How does a small helical protein grip a surface where oily side chains sit among charged ones? Covering the oily parts pays, but any charge pulled out of water needs a partner. That is the problem posed by this target, an HTH merR-type domain-containing protein from Bacilli. Every structure and binding outcome here comes from prediction rather than experiment.

Target sequence: MNSLDFALNTSIPSAQLDFDHTDLTFYATDWDAYRPENAKPFLYNERPLTVYPLKELSRAFHVAGIPRSQQQLIKWETDGVLPPTPFTMGRKRFYTENQIRTIVDIALECGLRPRTHVKKTNFSELAHKELAYILQLELKTELPLG

Starting minibinder, 73 residues built around two helices: QIDFANDDFTEEEAIAYIAMIVAALEYYIARIKELINSPDIDPAERFELRQLKWEASGNLRALLAQLKEKRAQ

Here is the predicted structure of the unmutated complex.
């Protein structure tokens, strides 16, 4: 059931129908409105994909209110915090929309704030697990389990 | 965006209807976030829930913009 079907079939108590929703700031976040920019066509093993550069991942973190620089994100990869993306051209890193959305969602769910040290959270464990699944889906192939 | 192609809706009625749907979507999103954090889900289930959350958030954003426009008149 999609979100509009759910919402149209749900009864909300009349006392909760406050028509001044401009005071309900918790749901018009910049992250909820995020859509990736700087799309690039990419060919991975003869499969066309739409990917985005590392600067777009950094922009996504800024939009989410937990800014991380490109250099910090490279360090996460180097330190084994963030798994490497297979979508590379030379030394340049690219990510699909699903990778970007999931990375930042996990960071928010782990309670990362602008100054939180990522190694004090379970971000790395969750990121490795979920990004492995996303890679399998994006490539539409069975991946080696080992 | 909700289309009010019916001439029976006053501006106040349209605002109330959109506000009701906004509240239902906020509830729906909160429930999805709880399910995403469930200890029993696997990556495939979590991914599907993230897709549902992203769709719902987009719909919520569009309805909040519509509501703001109607209240500005």

Each step makes substitutions in the baseline, the best binder so far.

The first step is R71K, near the end of the binder's second helix, where arginine grazes target H21 and T22. Does it compromise binding?

Result: No, predicted binding is intact, and the baseline stays. Lysine keeps the charge and brushes only T22, so little seems to be at stake.

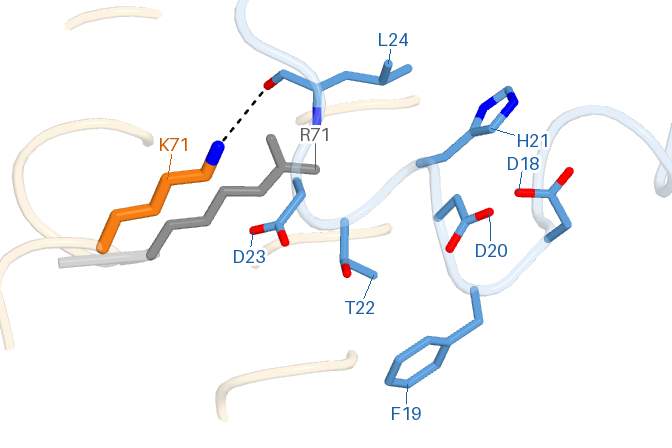
R71K near target H21 and T22, with the old side chain gray, the new one orange and target residues blue. Dashes in these pictures mark polar contacts in a single prediction; only those that persist from model to model count as bonds in the text.

In the first helix, binder A19 brushes target L17 and H21, while I21 rests against target L8. How does A19K+I21F fare?

Result: About equally in the model, so it is not kept. Lysine skims target L17 and F19, and phenylalanine covers A7 as well as L8, apparently adding little.

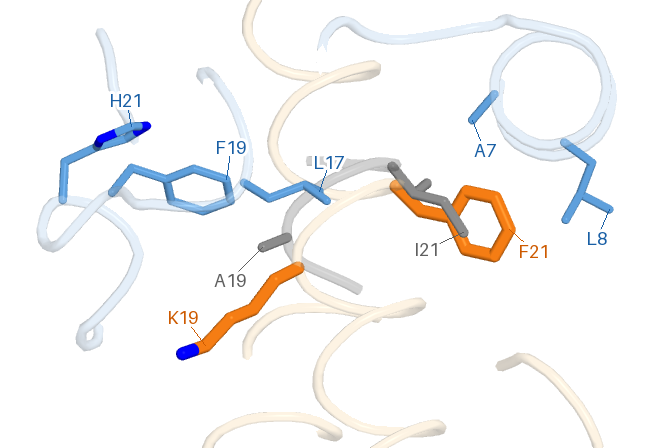
A19K+I21F with target A7, L8, L17, F19 and H21.

Binder L25 lies against target S3 and A7. In the second helix, R46 forms a salt bridge with target E130, R50 with D105, E109 and E130, and K53 with D105. Is L25R+R46S+R50K+K53M worth making for tighter binding?

Result: No, it is predicted to bind worse and is discarded. No reliable binding arrangement emerges. Removing two positive charges from an acidic patch could be responsible, though all four substitutions are suspects.

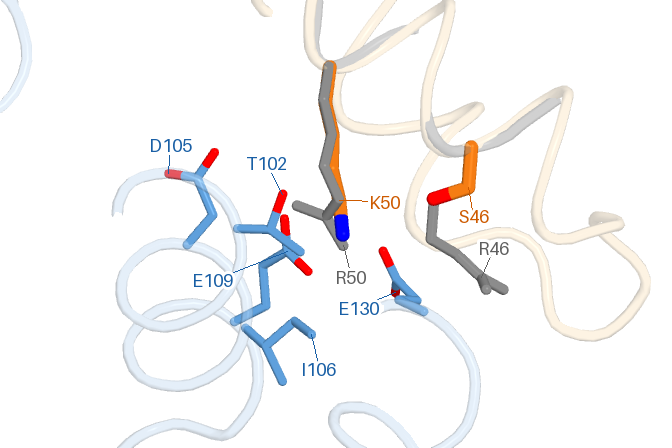
R46S and R50K laid onto the earlier pose, near target D105, E109 and E130.

What is R71L likely to do, given the arginine's light touch on target H21 and T22?

Result: Likely nothing to predicted binding, and the baseline holds. Leucine finds no lasting contact. With lysine also tolerated, this position looks peripheral.

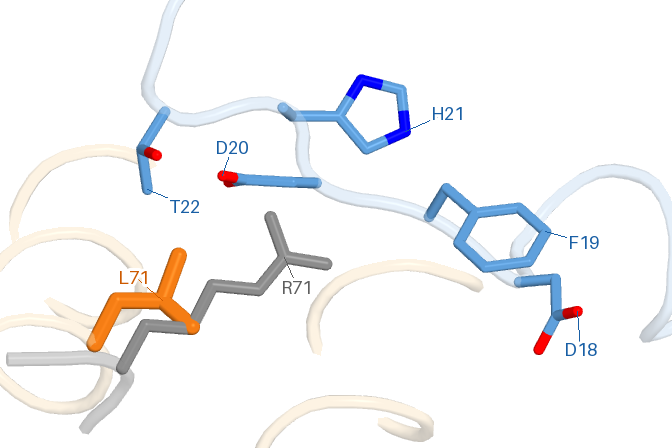
R71L near target D20, H21 and T22.

Binder K53 pairs with target D105, while N59, further along the second helix, hydrogen-bonds to target S3 and leans on L4. Does K53Q+N59Q compromise binding?

Result: Yes, predicted binding weakens, and the pair is dropped. The model cannot place the binder with confidence. Neutral glutamine cannot replace a salt bridge, although the longer side chain at 59 may also hurt.

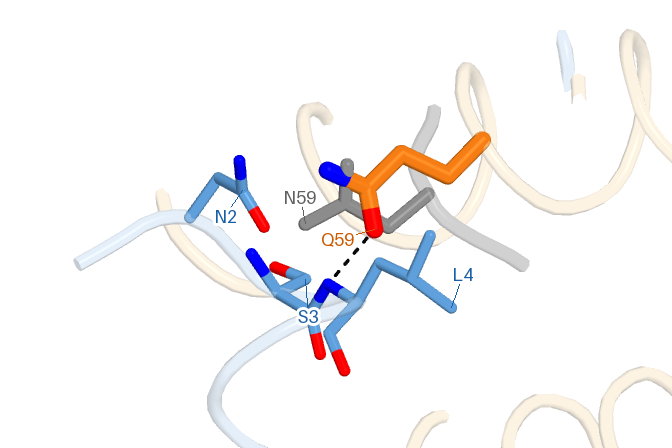
N59Q beside target N2, S3 and L4.

Binder A19 again starts out near target L17 and H21, and I21 on L8. A23 grazes target I12, and P43, at the start of the second helix, grazes K129 and Y133. How does A19K+I21F+A23R+P43I fare?

Result: Far better in the prediction, and it becomes the baseline. Binder K19 now rests on target L24, F21 on L8, R23 on F19 and Y27, and I43 on K129, E130 and Y133. Unchanged binder E26 gains a hydrogen bond to the backbone of target A28, though a few packing contacts elsewhere disappear.

Since A19K+I21F alone made no difference, the gain probably needs A23R, P43I or both. Arginine's long chain and flat tip suit aromatic rings, and isoleucine offers an oily surface to tyrosine.

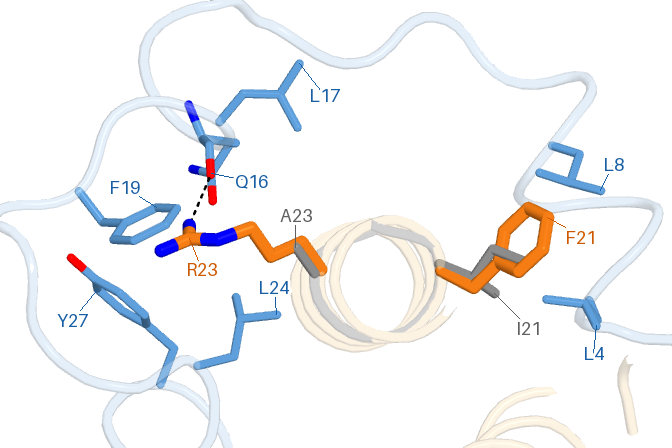
A23R and I21F near target L8, F19 and Y27, with the old binder laid onto the new pose.

Binder K68, late in the second helix, has no persistent target contact. Is the charge reversal K68E worth making?

Result: Probably not; computed binding looks unchanged, so lysine stays. Glutamate also finds no partner, which may explain the indifference to charge, and a new contact between binder E26 and target F26 brings no evident benefit.

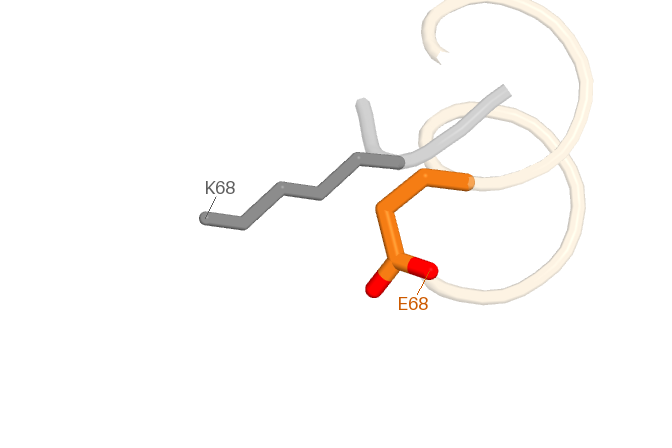
K68E, with no target residue close enough to draw.

Along the first helix, binder K19 touches target L24, F21 touches L8, and Y28 touches S3 and F6. Binder E26 lies against target Y27 and hydrogen-bonds to A28. What is K19Y+F21L+E26V+Y28I likely to do?

Result: Little to predicted binding, and it is not adopted. The binder shifts: its Y19 meets target F19, V26 keeps Y27, and L21 and I28 lose touch. New packing, including binder L67 on target F19, may offset the losses.

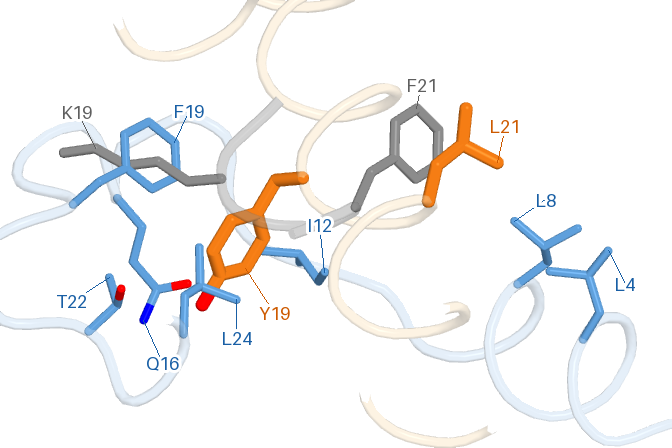
K19Y and F21L with target L8, F19 and L24.

Within the second helix, the backbone of binder A56 hydrogen-bonds to target S3. Does A56P compromise binding?

Result: Yes, modelled binding is weaker, so alanine stays. That bond vanishes, the binder moves, and its F21, L25 and E26 each lose a contact. Proline lacks a backbone NH and tends to kink helices, which could explain such distant effects.

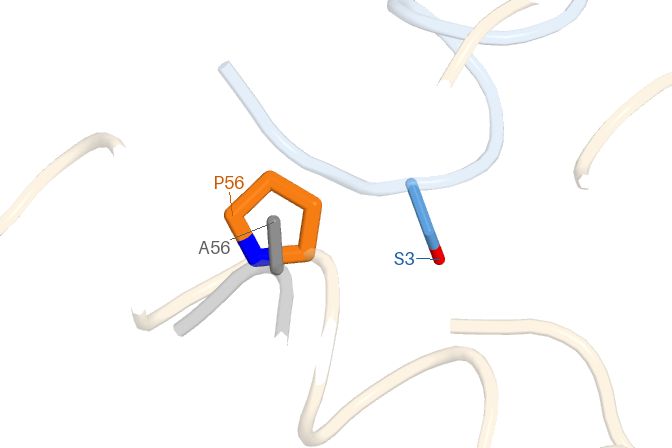
A56P beside target S3.

Binder F21 sits on target L8 and W54 on target R101, while A56 bonds to target S3 and N59 brushes S3 and L4. How does F21L+W54A+A56Y+N59Q fare?

Result: Far worse by prediction, and it is set aside. No dependable pose is found. Losing tryptophan's broad ring against arginine is a plausible cause, but a bulky tyrosine at 56 could crowd the target, and N59Q has appeared in a weaker variant before.

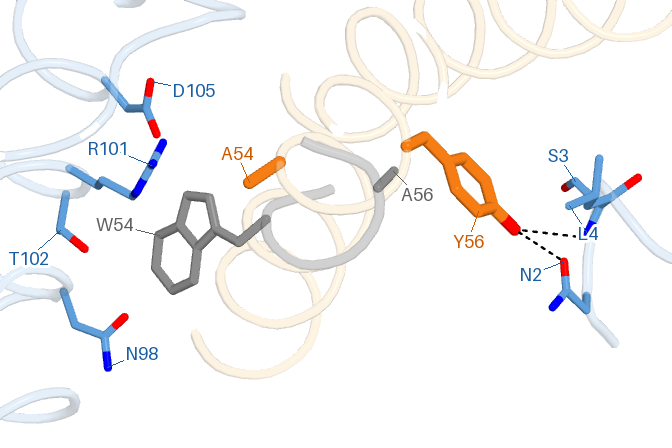
W54A and A56Y with target S3, N98, R101 and D105.

Binder F21 contacts target L8, I36 skims E109, K53 pairs with D105, and R61 lies against R35. Is F21H+I36S+K53R+R61I worth making?

Result: Probably not, as predicted binding is about level; the baseline remains. In a shifted pose, binder H21 loses contact, S36 still skims target E109, and I61 settles on target A28, D32 and A33. Binder R53 pairs with target D32 instead, suggesting that a positive charge here can serve different acidic partners.

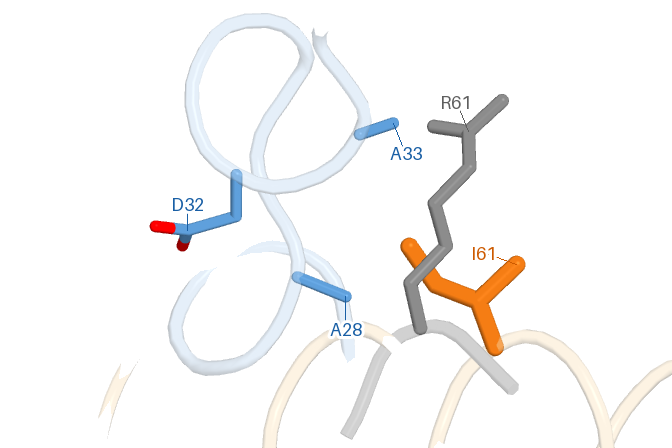
R61I with target A28, D32 and A33, the old binder laid onto the new pose.

Binder E26 holds target Y27 and A28, and F47 nestles among target Y133, I134 and L137. K53 pairs with target D105, and L60 rests on D32. What is E26L+F47L+K53E+L60N likely to do?

Result: Sharply diminish predicted binding, so it is rejected. The model reaches no convincing pose. Glutamate at 53 would face an acidic patch, and leucine at 47 would cover less oily surface than phenylalanine. Each variant lacking a positive charge at 53 has scored worse, but always alongside other substitutions.

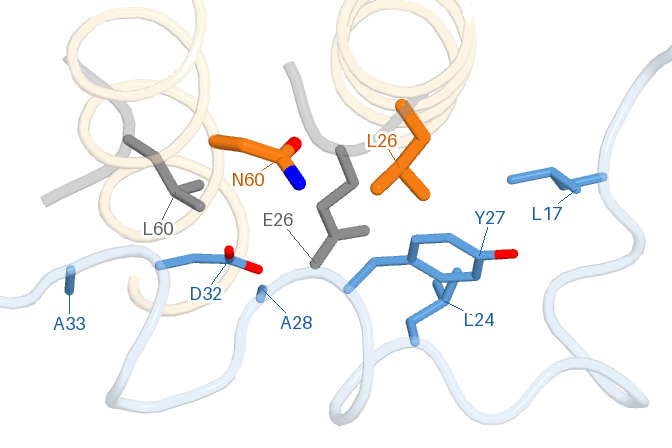
E26L and L60N with target Y27, A28, D32 and A33.

Neither A62 nor K68, both in the binder's second helix, keeps a hold on the target. Does A62S+K68E compromise binding?

Result: No, binding is expected to be about the same, and nothing is carried forward. Both new residues also stay clear of the target, presumably leaving the interface undisturbed.

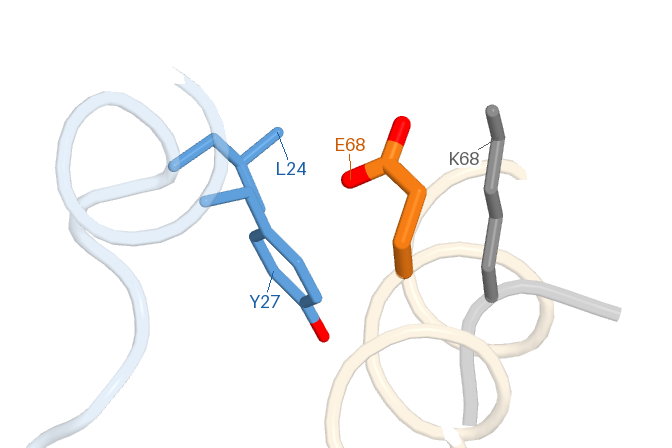
K68E with target L24 and Y27.

In this baseline, binder N59 only brushes target S3 and L4. How does N59D fare?

Result: About equally in the model, so asparagine stays. Aspartate, similar in size, hydrogen-bonds to the backbone of target S3. The cost of drawing a charge out of water may cancel that gain.

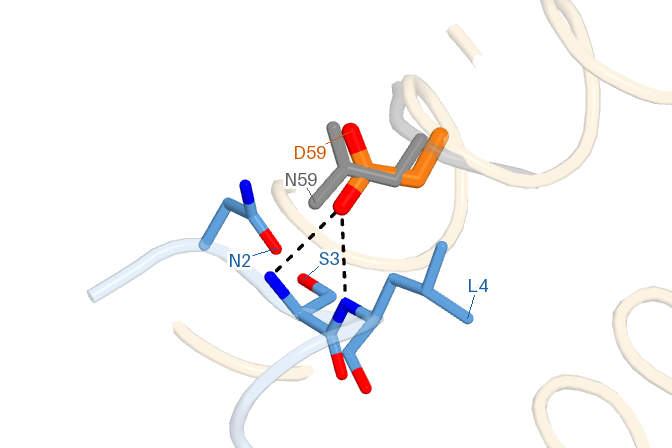
N59D beside target N2, S3 and L4.

In the first helix, binder V22 grazes target L24 and N37 grazes target E109. Is V22I+N37K worth making?

Result: Yes, likely so: predicted binding improves, and this is the new baseline. The contacts do not explain why. Neither new residue holds the target steadily, and binder R46 loses its salt bridge to target E130.

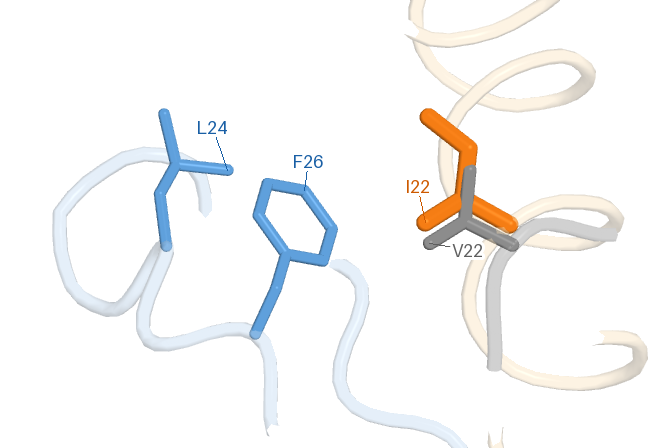
V22I near target L24 and F26.

Binder R23 now rests on target F26 and hydrogen-bonds to the backbone of target D23. Binder I43 covers target K129, E130 and Y133, R46 leans on E130, and S57 bonds to the backbone of D32. What is R23A+I43P+R46S+S57A likely to do?

Result: Greatly diminish computed binding, so the baseline stands. The binder shifts, its A23 merely skims target I12, Q16 and L17, and its E26 lets go of target A28. Binder P43 loses target E130, though S46 hydrogen-bonds to it, and A57 touches D32 without the bond. This supports the earlier inference about positions 23 and 43, without isolating either.

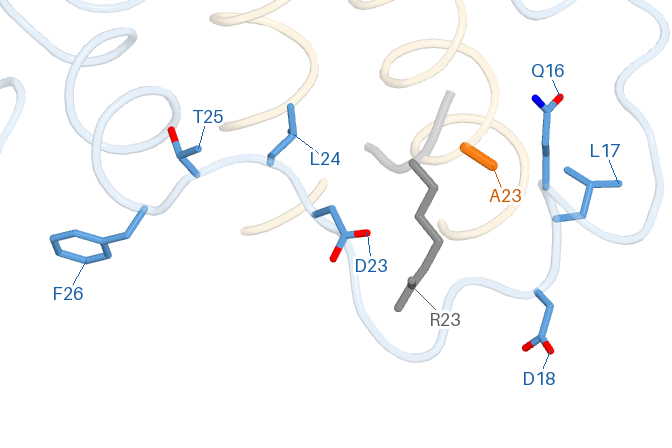
R23A with target Q16, L17, D23 and F26.

Binder G58, in the middle of the second helix, has no side chain and no stable target contact. Does G58D compromise binding?

Result: It doesn't; predicted binding strengthens, and the substitution is kept. Aspartate forms salt bridges with target R35 and R101, which apparently outweigh repulsion from nearby target E97. Replacing flexible glycine may also steady the helix. Binder K19 and R23 gain contacts on the target's T25 to Y27 loop as well.

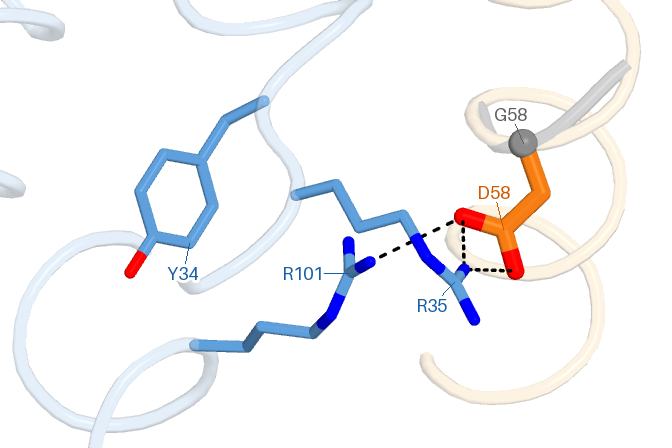
G58D with target Y34, R35 and R101, the old binder laid onto the new pose.

The best design overall carries A19K+I21F+V22I+A23R+N37K+P43I+G58D. It has a confidently modelled interface and is predicted to bind far better than the start.

Final sequence: QIDFANDDFTEEEAIAYIKMFIRALEYYIARIKELIKSPDIDIAERFELRQLKWEASDNLRALLAQLKEKRAQ

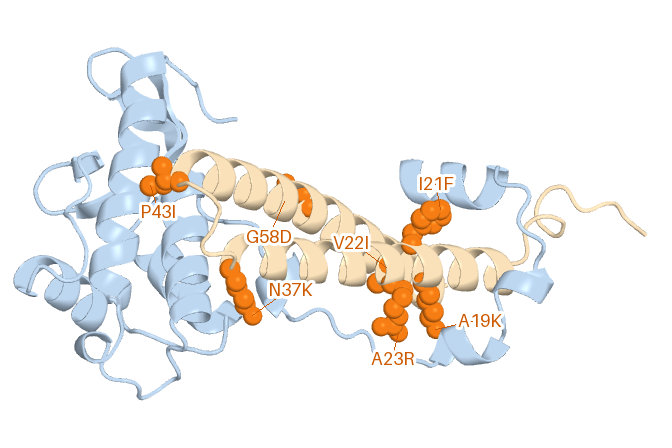
The final complex, with the target pale blue, the binder pale orange and side chains that differ from the start as orange spheres.

The predictions favor a second helix that matches the target patch by patch. It has hydrophobic I43 and F47 against target Y133 and its neighbors, a broad W54 against target R101, and positive R50 and K53 facing the acidic patch around target D105. An aspartate at binder position 58, reaching target R35 and R101, is the one gain traced to a single substitution. On the first helix, the favored design has a long R23 and a hydrogen-bonding E26 along the target loop from T25 to A28.

The predictions argue against proline at binder position 56 and, less directly, against removing the positive charge at 53 or shrinking 23, 47 or 54. Substitutions at 62, 68 and 71, which have little or no target contact, are expected to buy little.